Designing a minibinder for a DUF2384 domain-containing protein

The target, a DUF2384 domain-containing protein from Maritimibacter harenae, is represented by this sequence: MSDQATSREGVPRWPLPKLTQEESCAMVGAVVRLFDRWSVADTEALVLLGDLPAQTWSEWKAGTVHSVARDVEARLAHLLAIHRALRTIFTDVQRGYRWVRQPNTAFGGRSALDVMRQGNVDDIVRVRRYLEGVVGA

The starting design is a 68-residue helical minibinder: EFKFTKEDAEKLIKKIAKRNNLSPERVEILEMILDMAEDDDLIGFFKVLASSYGLGKKFSKSIYEKFL

Backbone model:
Amino acid sequence: MSDQATSREGVPRWPLPKLTQEESCAMVGAVVRLFDRWSVADTEALVLLGDLPAQTWSEWKAGTVHSVARDVEARLAHLLAIHRALRTIFTDVQRGYRWVRQPNTAFGGRSALDVMRQGNVDDIVRVRRYLEGVVGA
Amino acid sequence: EFKFTKEDAEKLIKKIAKRNNLSPERVEILEMILDMAEDDDLIGFFKVLASSYGLGKKFSKSIYEKFL
């Protein structure tokens, strides 16, 4: 089995391991909390998660998770990796939460959240790669 | 009073990873979930690990004796 990276310039397509249902539920809960900290509106959340149905998102916020599609799991993992990178960069966690909405020249004057709201997982990956480059510097 | 901390959860992840031969990618996911756990959710996180990895009676008893 080989789930190889698309290219060396791009983020590896899948190092995401197969998760148990309990782990997927926990990951959903983690992102629900993250979106609250980032002040992500419900309409933004749906787009960030790949046009997630509004009813599904409402259930997730209430703590009810049945199953999570693999492509959604990938988005969840990338979003958490962004937070982890921000926690490494910023001693004050609140600076990381504010950073996602701050205009950034690396994104042409748009915020990271503006980039990610375009709906493509590759945009989330782009933000992750940027931050991991900062951590590595 | 309950005193299971994020540090205790990090140590538990490492023990589970060793016992279950978890890949580094799997470990990273668990750590990222823990990053967002609030203090009042740490027992819930322990239960996720126990349910997912079938923690032995020894692990469960040790956690309860140490922290509950």
């Amino acid at each position: 089995m080989s789930d190889q990276a698309t290219s060396r310039e791009g983020v590896p397509r899948w190092p995401l391991p197969k998760l148990t249902q309990e782990e997927s539920c926990a990951m959903v809960g983690a992102v629900v909390r993250l979106f609250d900290r980032w002040s992500v509106a419900d309409t933004e959340a749906l787009v960030l998660l790949g046009d997630l149905p509004a009813q599904t998102w409402s259930e997730w916020k209430a703590g009810t998770v049945h199953s999570v599609a693999r492509d959604v799991e990938a988005r969840l993992a990338h979003l958490l990796a962004i937070h982890r990178a921000l926690r490494t960069i910023f001693t004050d966690v609140q600076r990381g939460y504010r950073w996602v909405r701050q205009p950034n020249t690396a994104f042409g004057g748009r915020s990271a959240l503006d980039v990610m709201r375009q709906g493509n997982v590759d945009d989330i990956v782009r933000v992750r790669r940027y931050l991991e480059g900062v951590v590595g510097a | 009073e309950f005193k299971f901390t994020k540090e205790d959860a990090e140590k538990l992840i490492k023990k589970i990873a060793k016992r279950n031969n978890l890949s580094p990618e799997r470990v990273e996911i668990l750590e990222m979930i823990l990053d967002m756990a609030e203090d009042d959710d740490l027992i819930g996180f322990f239960k996720v690990l126990a349910s997912s990895y079938g923690l032995g009676k020894k692990f469960s008893k040790s956690i309860y004796e140490k922290f509950l």

The site has three parts. A target loop runs from Trp14 to Thr20, followed by the acidic Glu22 and Glu23. Next comes a largely nonpolar helical surface formed by Ala26, Met27, Ala30, Leu34, Ala77, Leu80 and Ala81. Bordering it are His83 and the positively charged Arg33, Arg37 and Arg84. The binder meets the site mainly with its second and third helices.

All structures and binding outcomes here are computed estimates, and none has been measured. Each trial alters the current lead, the best design so far, and its mutations are kept only if predicted binding improves.

We begin in the binder's second helix with aspartate 35 to glutamate and methionine 36 to isoleucine. Asp35 forms a salt bridge with target Arg84, and Met36 rests against target Ala30, Arg33, Leu34 and His83. Would this variant outcompete the starting design? Plausibly not; the predictions are evenly matched. Ile36 keeps the same neighbours. Glu35 touches Arg84 without the salt bridge, which binder Glu28 picks up, perhaps compensating.

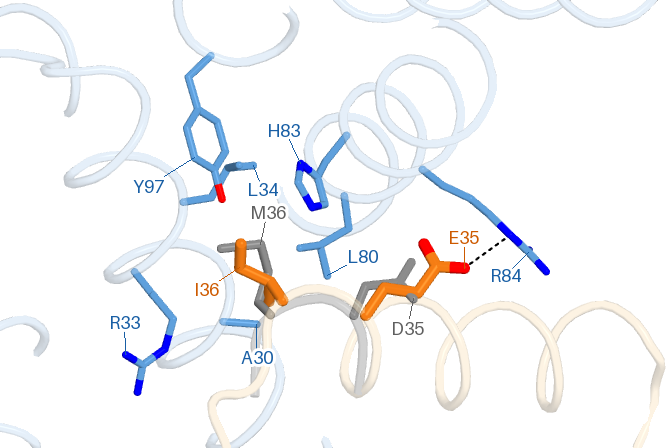
Methionine 36 to isoleucine and aspartate 35 to glutamate, with old side chains gray, new ones orange, and target residues including Ala30, His83 and Arg84 blue. Only one of the repeated predictions is pictured each time, with dashes for its possible hydrogen bonds; the text follows the consensus of the predictions, so the two can differ.

Binder Met32 lies against target Leu80, Ala81 and Arg84. How does methionine 32 to leucine, together with methionine 36 to phenylalanine, look for binding? Poor; predicted binding deteriorates sharply. Both positions keep their partners and Leu32 adds target Trp14, but binder Glu31 loses its salt bridge to Arg84. Two less flexible side chains may fit awkwardly, though neither can be blamed alone.

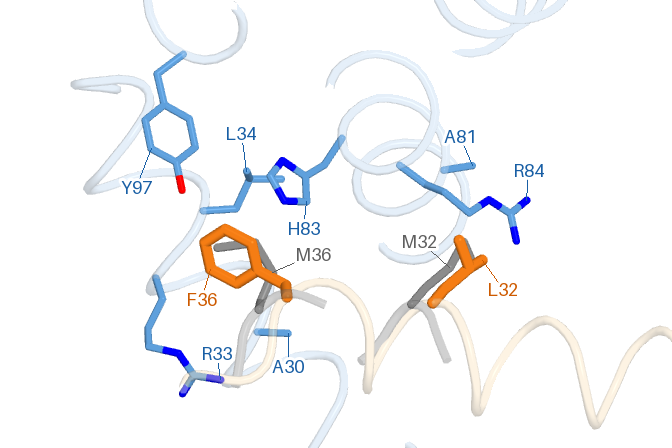
Methionine 36 to phenylalanine and methionine 32 to leucine, with target Ala30, Leu34, Ala81 and Arg84.

Binder Glu25 grazes target Pro15 and Pro17, while Val48, in the third helix, meets target Glu22, Glu23 and Ala26. Would binding be better or worse after glutamate 25 to tyrosine and valine 48 to tyrosine? Worse, the prediction says. Tyr25 lies on target Leu16 and Pro17, and Tyr48 keeps valine's partners. Among other shifts, binder Arg26 and Ile29 lose Pro17, suggesting that the added bulk displaces neighbours.

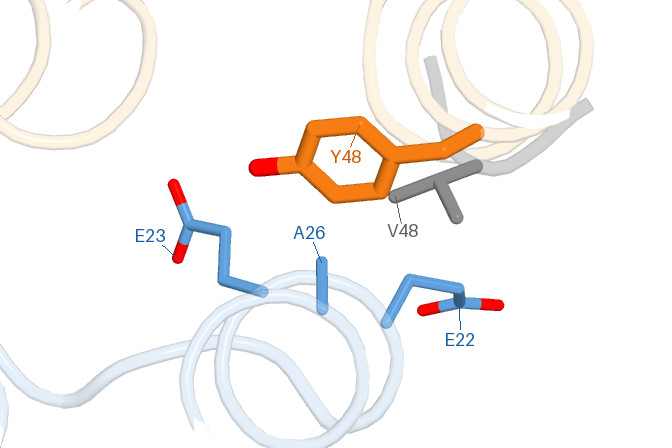
Valine 48 to tyrosine, beside target Glu22, Glu23 and Ala26.

In the second helix, binder Arg26 touches target Pro17 and Leu19, hydrogen bonds to the Lys18 backbone and forms a salt bridge with Glu23. Is arginine 26 to histidine a gain-of-affinity mutation? Yes, predicted affinity improves. His26 gives up the backbone bond and salt bridge, but keeps Pro17 and Leu19 and both leans on and hydrogen bonds to Glu23. A compact polar ring may fit here with less loss of flexibility. This becomes the current lead.

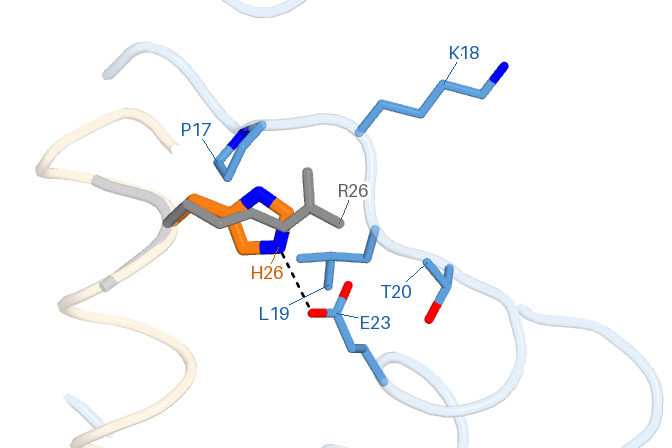
Arginine 26 to histidine, with target Pro17, Lys18, Leu19 and Glu23.

Binder Ile33 sits on target Ala26 and Met27, and Glu38, in a binder loop, pairs with target Arg37. What follows from isoleucine 33 to leucine plus glutamate 38 to aspartate? Essentially unaltered binding, as modelled. Leu33 preserves the nonpolar contacts. The shorter Asp38 loses its salt bridge, while binder Glu28 gains one with target Arg84.

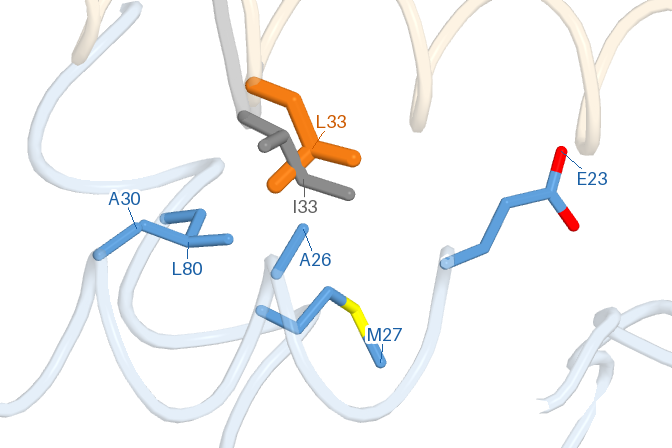
Isoleucine 33 to leucine, among target Ala26, Met27, Ala30 and Leu80.

In the current lead, binder Glu25 touches target Pro15. Would a glutamate 25 to phenylalanine variant outcompete it? Plausibly not; they are predicted to be level. The ring meets target Trp14, Leu16 and Pro17, but covering this loop apparently adds little.

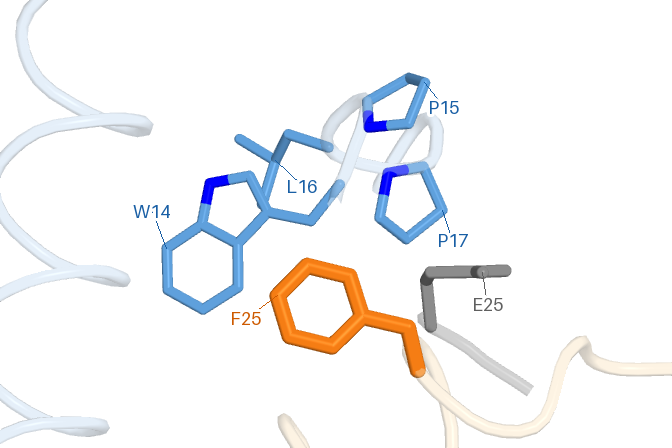
Glutamate 25 to phenylalanine, beside target Trp14 through Pro17.

Binder Glu31 holds target Arg84 through a salt bridge and a backbone hydrogen bond, and binder Tyr53 touches and hydrogen bonds to target Glu23. How do glutamate 31 to threonine and tyrosine 53 to valine look? Poor; computed binding deteriorates. Thr31 hardly reaches Arg84, and Val53 has no lasting contact. Binder Ser51 and Ser52 find new hydrogen bonds, seemingly too little to offset shortening both side chains.

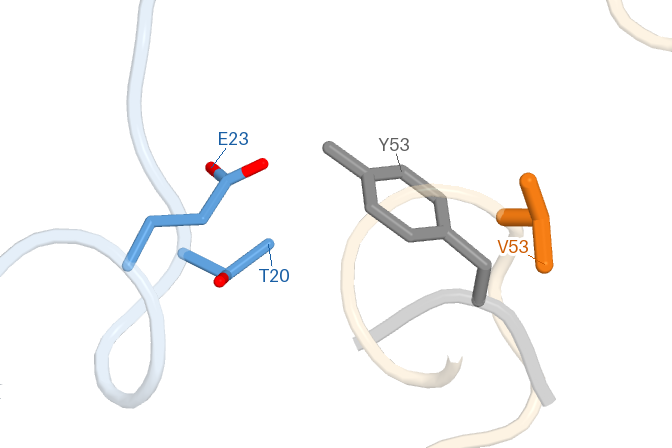
Tyrosine 53 to valine, with target Thr20 and Glu23.

Binder Ile29, in the second helix, nestles against target Pro17, Leu19 and Ala77. Would binding be better or worse after isoleucine 29 to leucine? Neither; it is expected to be similar. Leu29 adds target Met27, while binder His26 stops leaning on target Glu23. Either nonpolar shape seems to serve.

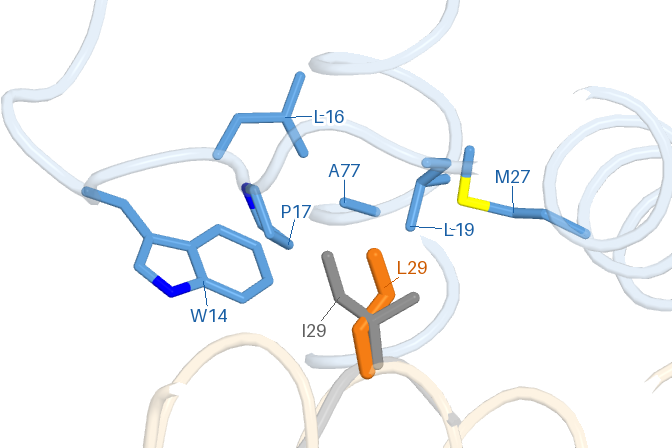
Isoleucine 29 to leucine, among target Pro17, Leu19, Met27 and Ala77.

Return to binder Ile33, on target Ala26 and Met27. Does isoleucine 33 to histidine gain affinity? No, it greatly reduces predicted affinity. His33 keeps Ala26 but loses Met27. A flat, polar ring is probably a poor substitute for a hydrocarbon on this greasy surface.

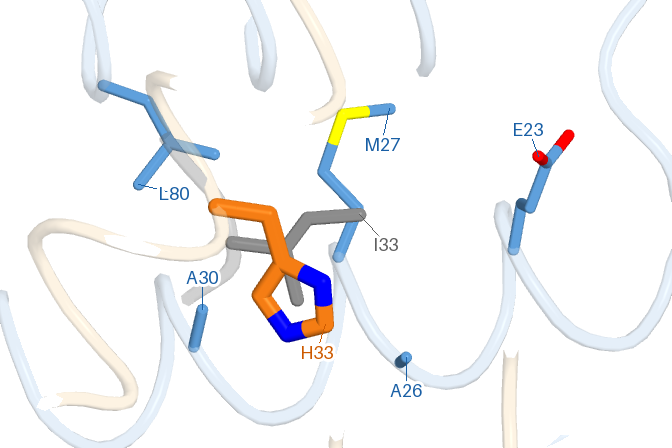
Isoleucine 33 to histidine, with target Ala26, Met27 and Ala30.

Binder Met36 touches target Ala30, Arg33, Leu34 and His83, with a backbone hydrogen bond to Arg33. What is the consequence of methionine 36 to tryptophan? Predicted binding is about the same. Trp36 retains all of these and reaches target Arg37. There appears to be room for a large ring, so bulk alone is unlikely to explain the earlier loss with phenylalanine.

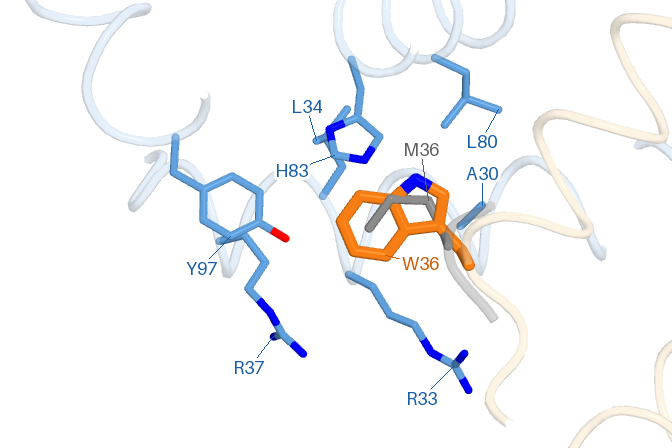
Methionine 36 to tryptophan, with target Ala30, Arg33, Leu34, Arg37 and His83.

Now take glutamate 38 to glutamine, which neutralises the binder's salt bridge partner for target Arg37. Would it outcompete the current lead? Plausibly not; the two are computed to be evenly matched. Gln38 makes no persistent contact, suggesting that this bridge contributes little.

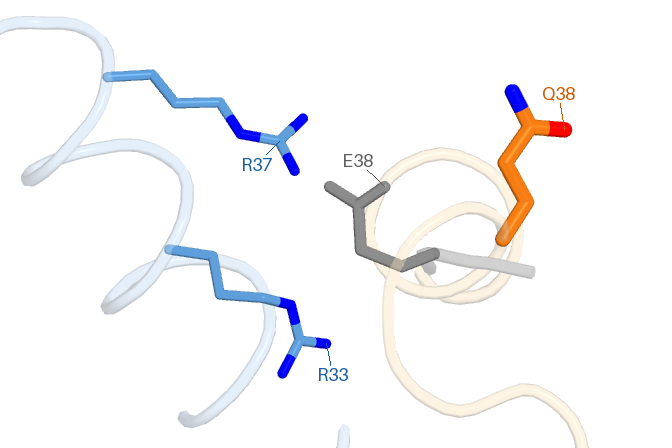
Glutamate 38 to glutamine, near target Arg33 and Arg37.

Consider glutamate 31 to glutamine with methionine 36 to valine. The binder's Glu31 pairs with target Arg84, and its Met36 covers the patch around target Ala30. How does this look for binding? Promising: predicted binding improves. Gln31 trades the salt bridge for a hydrogen bond and keeps the backbone bond. Val36 touches target Ala30, Leu34, Leu80 and His83, with backbone hydrogen bonds to Arg33 and Arg37. Binder Ile33 now reaches Ala30, and binder Ser51 hydrogen bonds to target Glu22. The helix may be seating more snugly, though the credit belongs to the pair. Both mutations join His26 in the current lead.

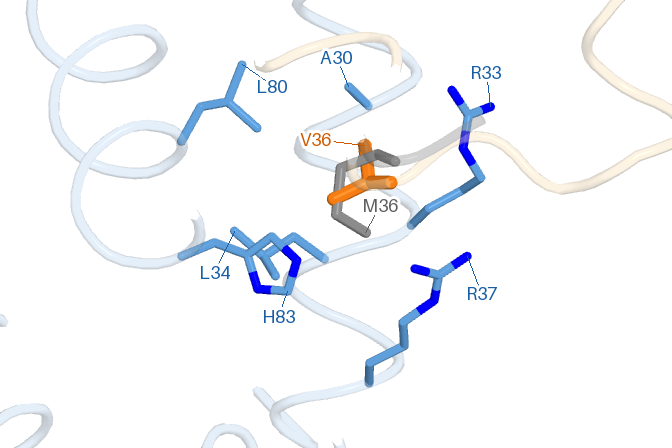
Methionine 36 to valine, among target Ala30, Leu34, Leu80 and His83.

Binder Ile33 now spans target Ala26, Met27 and Ala30, and Asp41, in the binder's third helix, forms a salt bridge with target Arg33. Would binding be better or worse after isoleucine 33 to alanine and aspartate 41 to glutamate? Far worse, by prediction. Glu41 keeps the bridge, whereas Ala33 only brushes target Ala30 and Leu80. Lost nonpolar packing is the likelier cause, although this trial does not separate the mutations.

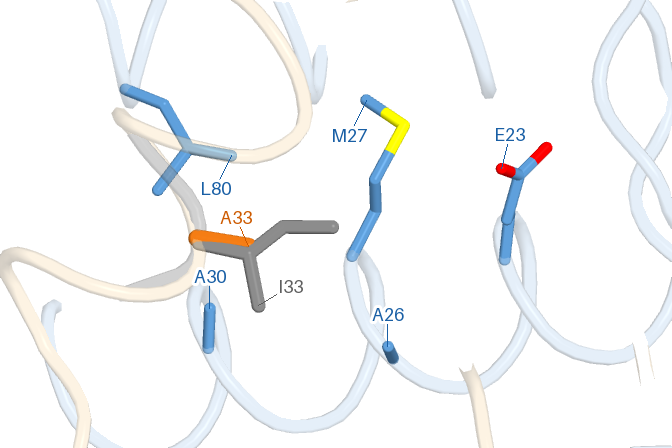
Isoleucine 33 to alanine, with target Ala26, Met27, Ala30 and Leu80.

Binder Leu30 rests on target Glu23, and the binder's loop residue Ala37 skims target Arg33. Do leucine 30 to glycine and alanine 37 to arginine gain affinity? No, modelled affinity falls steeply. Gly30 loses the contact, and the new arginine sits near the similarly charged Arg33. Lost packing, a helix loosened by glycine and repulsion could all contribute.

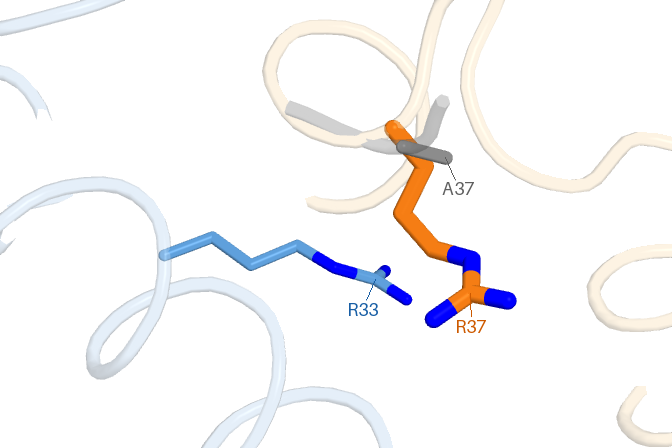
Alanine 37 to arginine, beside target Arg33.

Binder Val36 occupies the patch of target Ala30, Leu34, Leu80 and His83. What does valine 36 to lysine do? It greatly reduces predicted binding. Lys36 hydrogen bonds to target Tyr97, but loses Leu80 and approaches target Arg37, while binder Ile33 loses Ala30. A positive charge probably suits neither the nonpolar patch nor its arginine border.

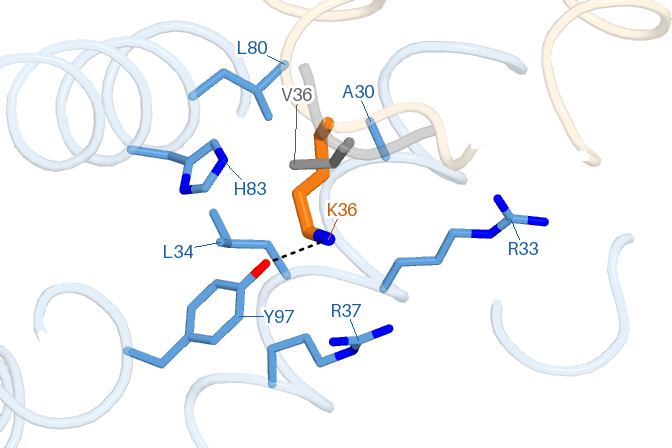
Valine 36 to lysine, with target Ala30, Arg37, Leu80 and Tyr97.

Binder Ser51 touches and hydrogen bonds to target Glu22, while Tyr64, in the binder's fourth helix, has no regular target partner. Would serine 51 to isoleucine with tyrosine 64 to phenylalanine beat the current lead? Plausibly not; the predictions are alike. Ile51 still touches Glu22 and Phe64 stays uninvolved, so the hydrogen bond looks dispensable.

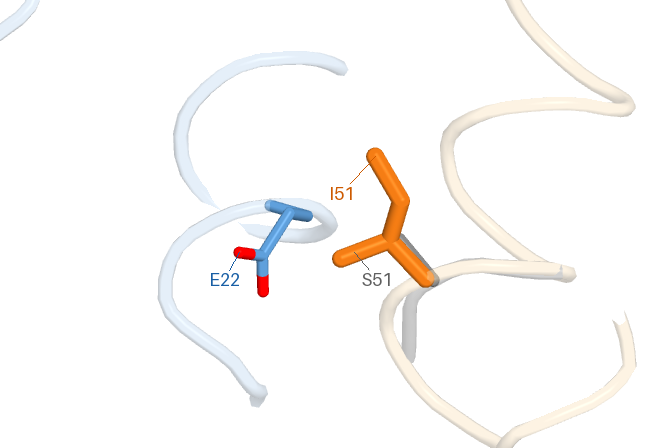
Serine 51 to isoleucine, beside target Glu22.

Ser23, in a binder loop, only just reaches target Pro17. How does serine 23 to threonine look? Unremarkable, with predicted binding about unchanged. Thr23 is equally marginal, so its extra methyl group presumably finds little to cover.

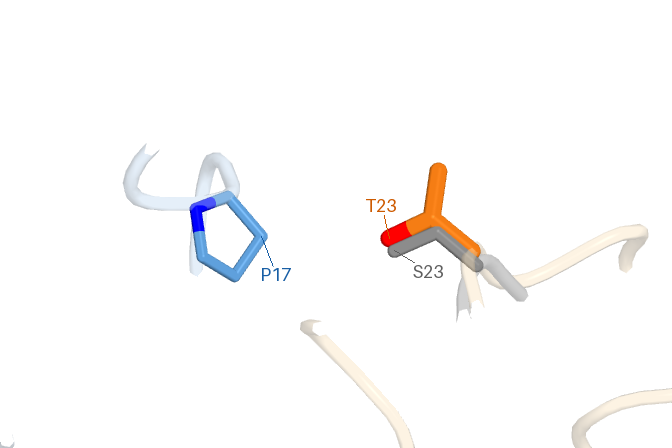
Serine 23 to threonine, near target Pro17.

Binder Asp35 pairs with target Arg84, and binder Ser51 bonds to target Glu22. Would binding be better or worse after aspartate 35 to glutamate and serine 51 to isoleucine? Neither; it is computed to be similar. Glu35 keeps the salt bridge, Ile51 touches Glu22, and binder Glu28 also pairs with Arg84. However, binder Gln31 loses its backbone bond, and binder Ile33 and Val36 lose target Ala30 and Leu34 respectively. Gains and losses may cancel.

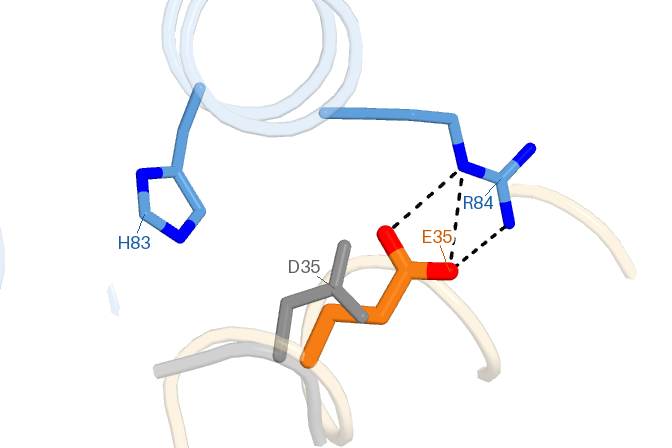
Aspartate 35 to glutamate, with target His83 and Arg84.

Suppose aspartate 35 to glutamate, facing target Arg84, comes instead with alanine 37 to leucine, where the binder grazes target Arg33. Is that a gain in affinity? No, predicted affinity is about unchanged. Leu37 scarcely engages Arg33. Binder Glu35 and Glu28 both pair with Arg84, and the same losses recur at binder positions 31, 33 and 36, hinting that the longer acid merely redistributes contacts.

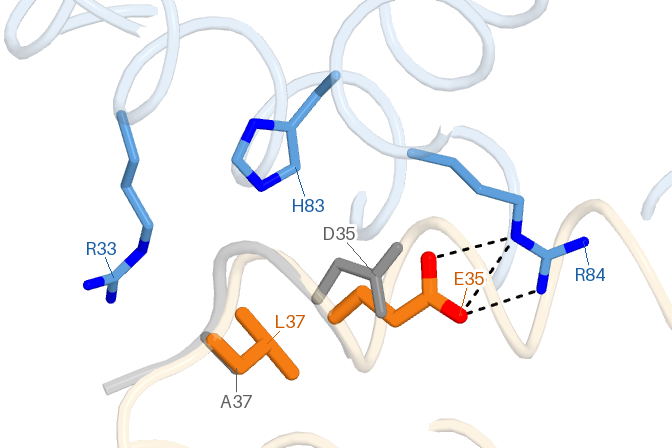
Aspartate 35 to glutamate and alanine 37 to leucine, with target Arg33, His83 and Arg84.

The best design overall carries arginine 26 to histidine, glutamate 31 to glutamine and methionine 36 to valine. Its interface is modelled with confidence, and it is predicted to bind far better than the start.

Its sequence is: EFKFTKEDAEKLIKKIAKRNNLSPEHVEILQMILDVAEDDDLIGFFKVLASSYGLGKKFSKSIYEKFL

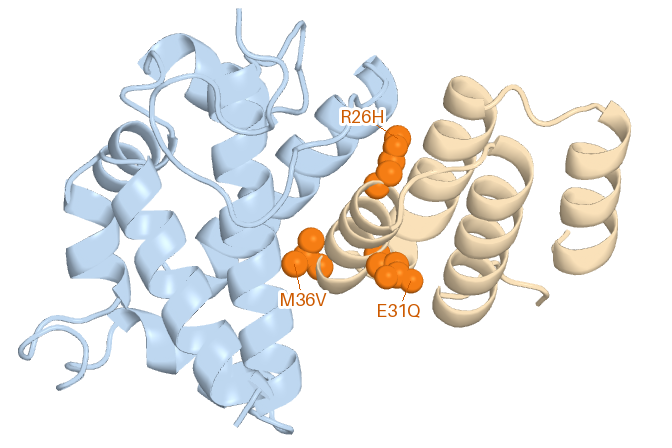
The final complex, with the target pale blue, the binder pale orange and the side chains that differ from the start as orange spheres.

So what does this target want? The predictions favor a nonpolar face on the binder's second helix, built from positions 29, 32, 33 and 36. Isoleucine or leucine serves at 29 and 33. Methionine is the safer choice at 32, since its only replacement comes in a losing pair. Position 36 accepts nonpolar side chains of several sizes, and does best as valine accompanied by Gln31.

Around that core, the predictions favor histidine at binder position 26, against target Pro17, Leu19 and Glu23, and a polar side chain at 31 long enough to reach target Arg84. The best design also retains acids at 35 and 41 facing target arginines, with its Leu30, Val48 and Tyr53 around target Glu23. Binder positions 23, 38 and 51 look forgiving.

The predictions disfavor histidine at 33 and lysine at 36. Paired mutations also caution against alanine at 33, glycine at 30, arginine at 37, tyrosine at 48, and shortening 31 and 53. Above all, they favor keeping the nonpolar centre filled and positive charge away from the target's arginines.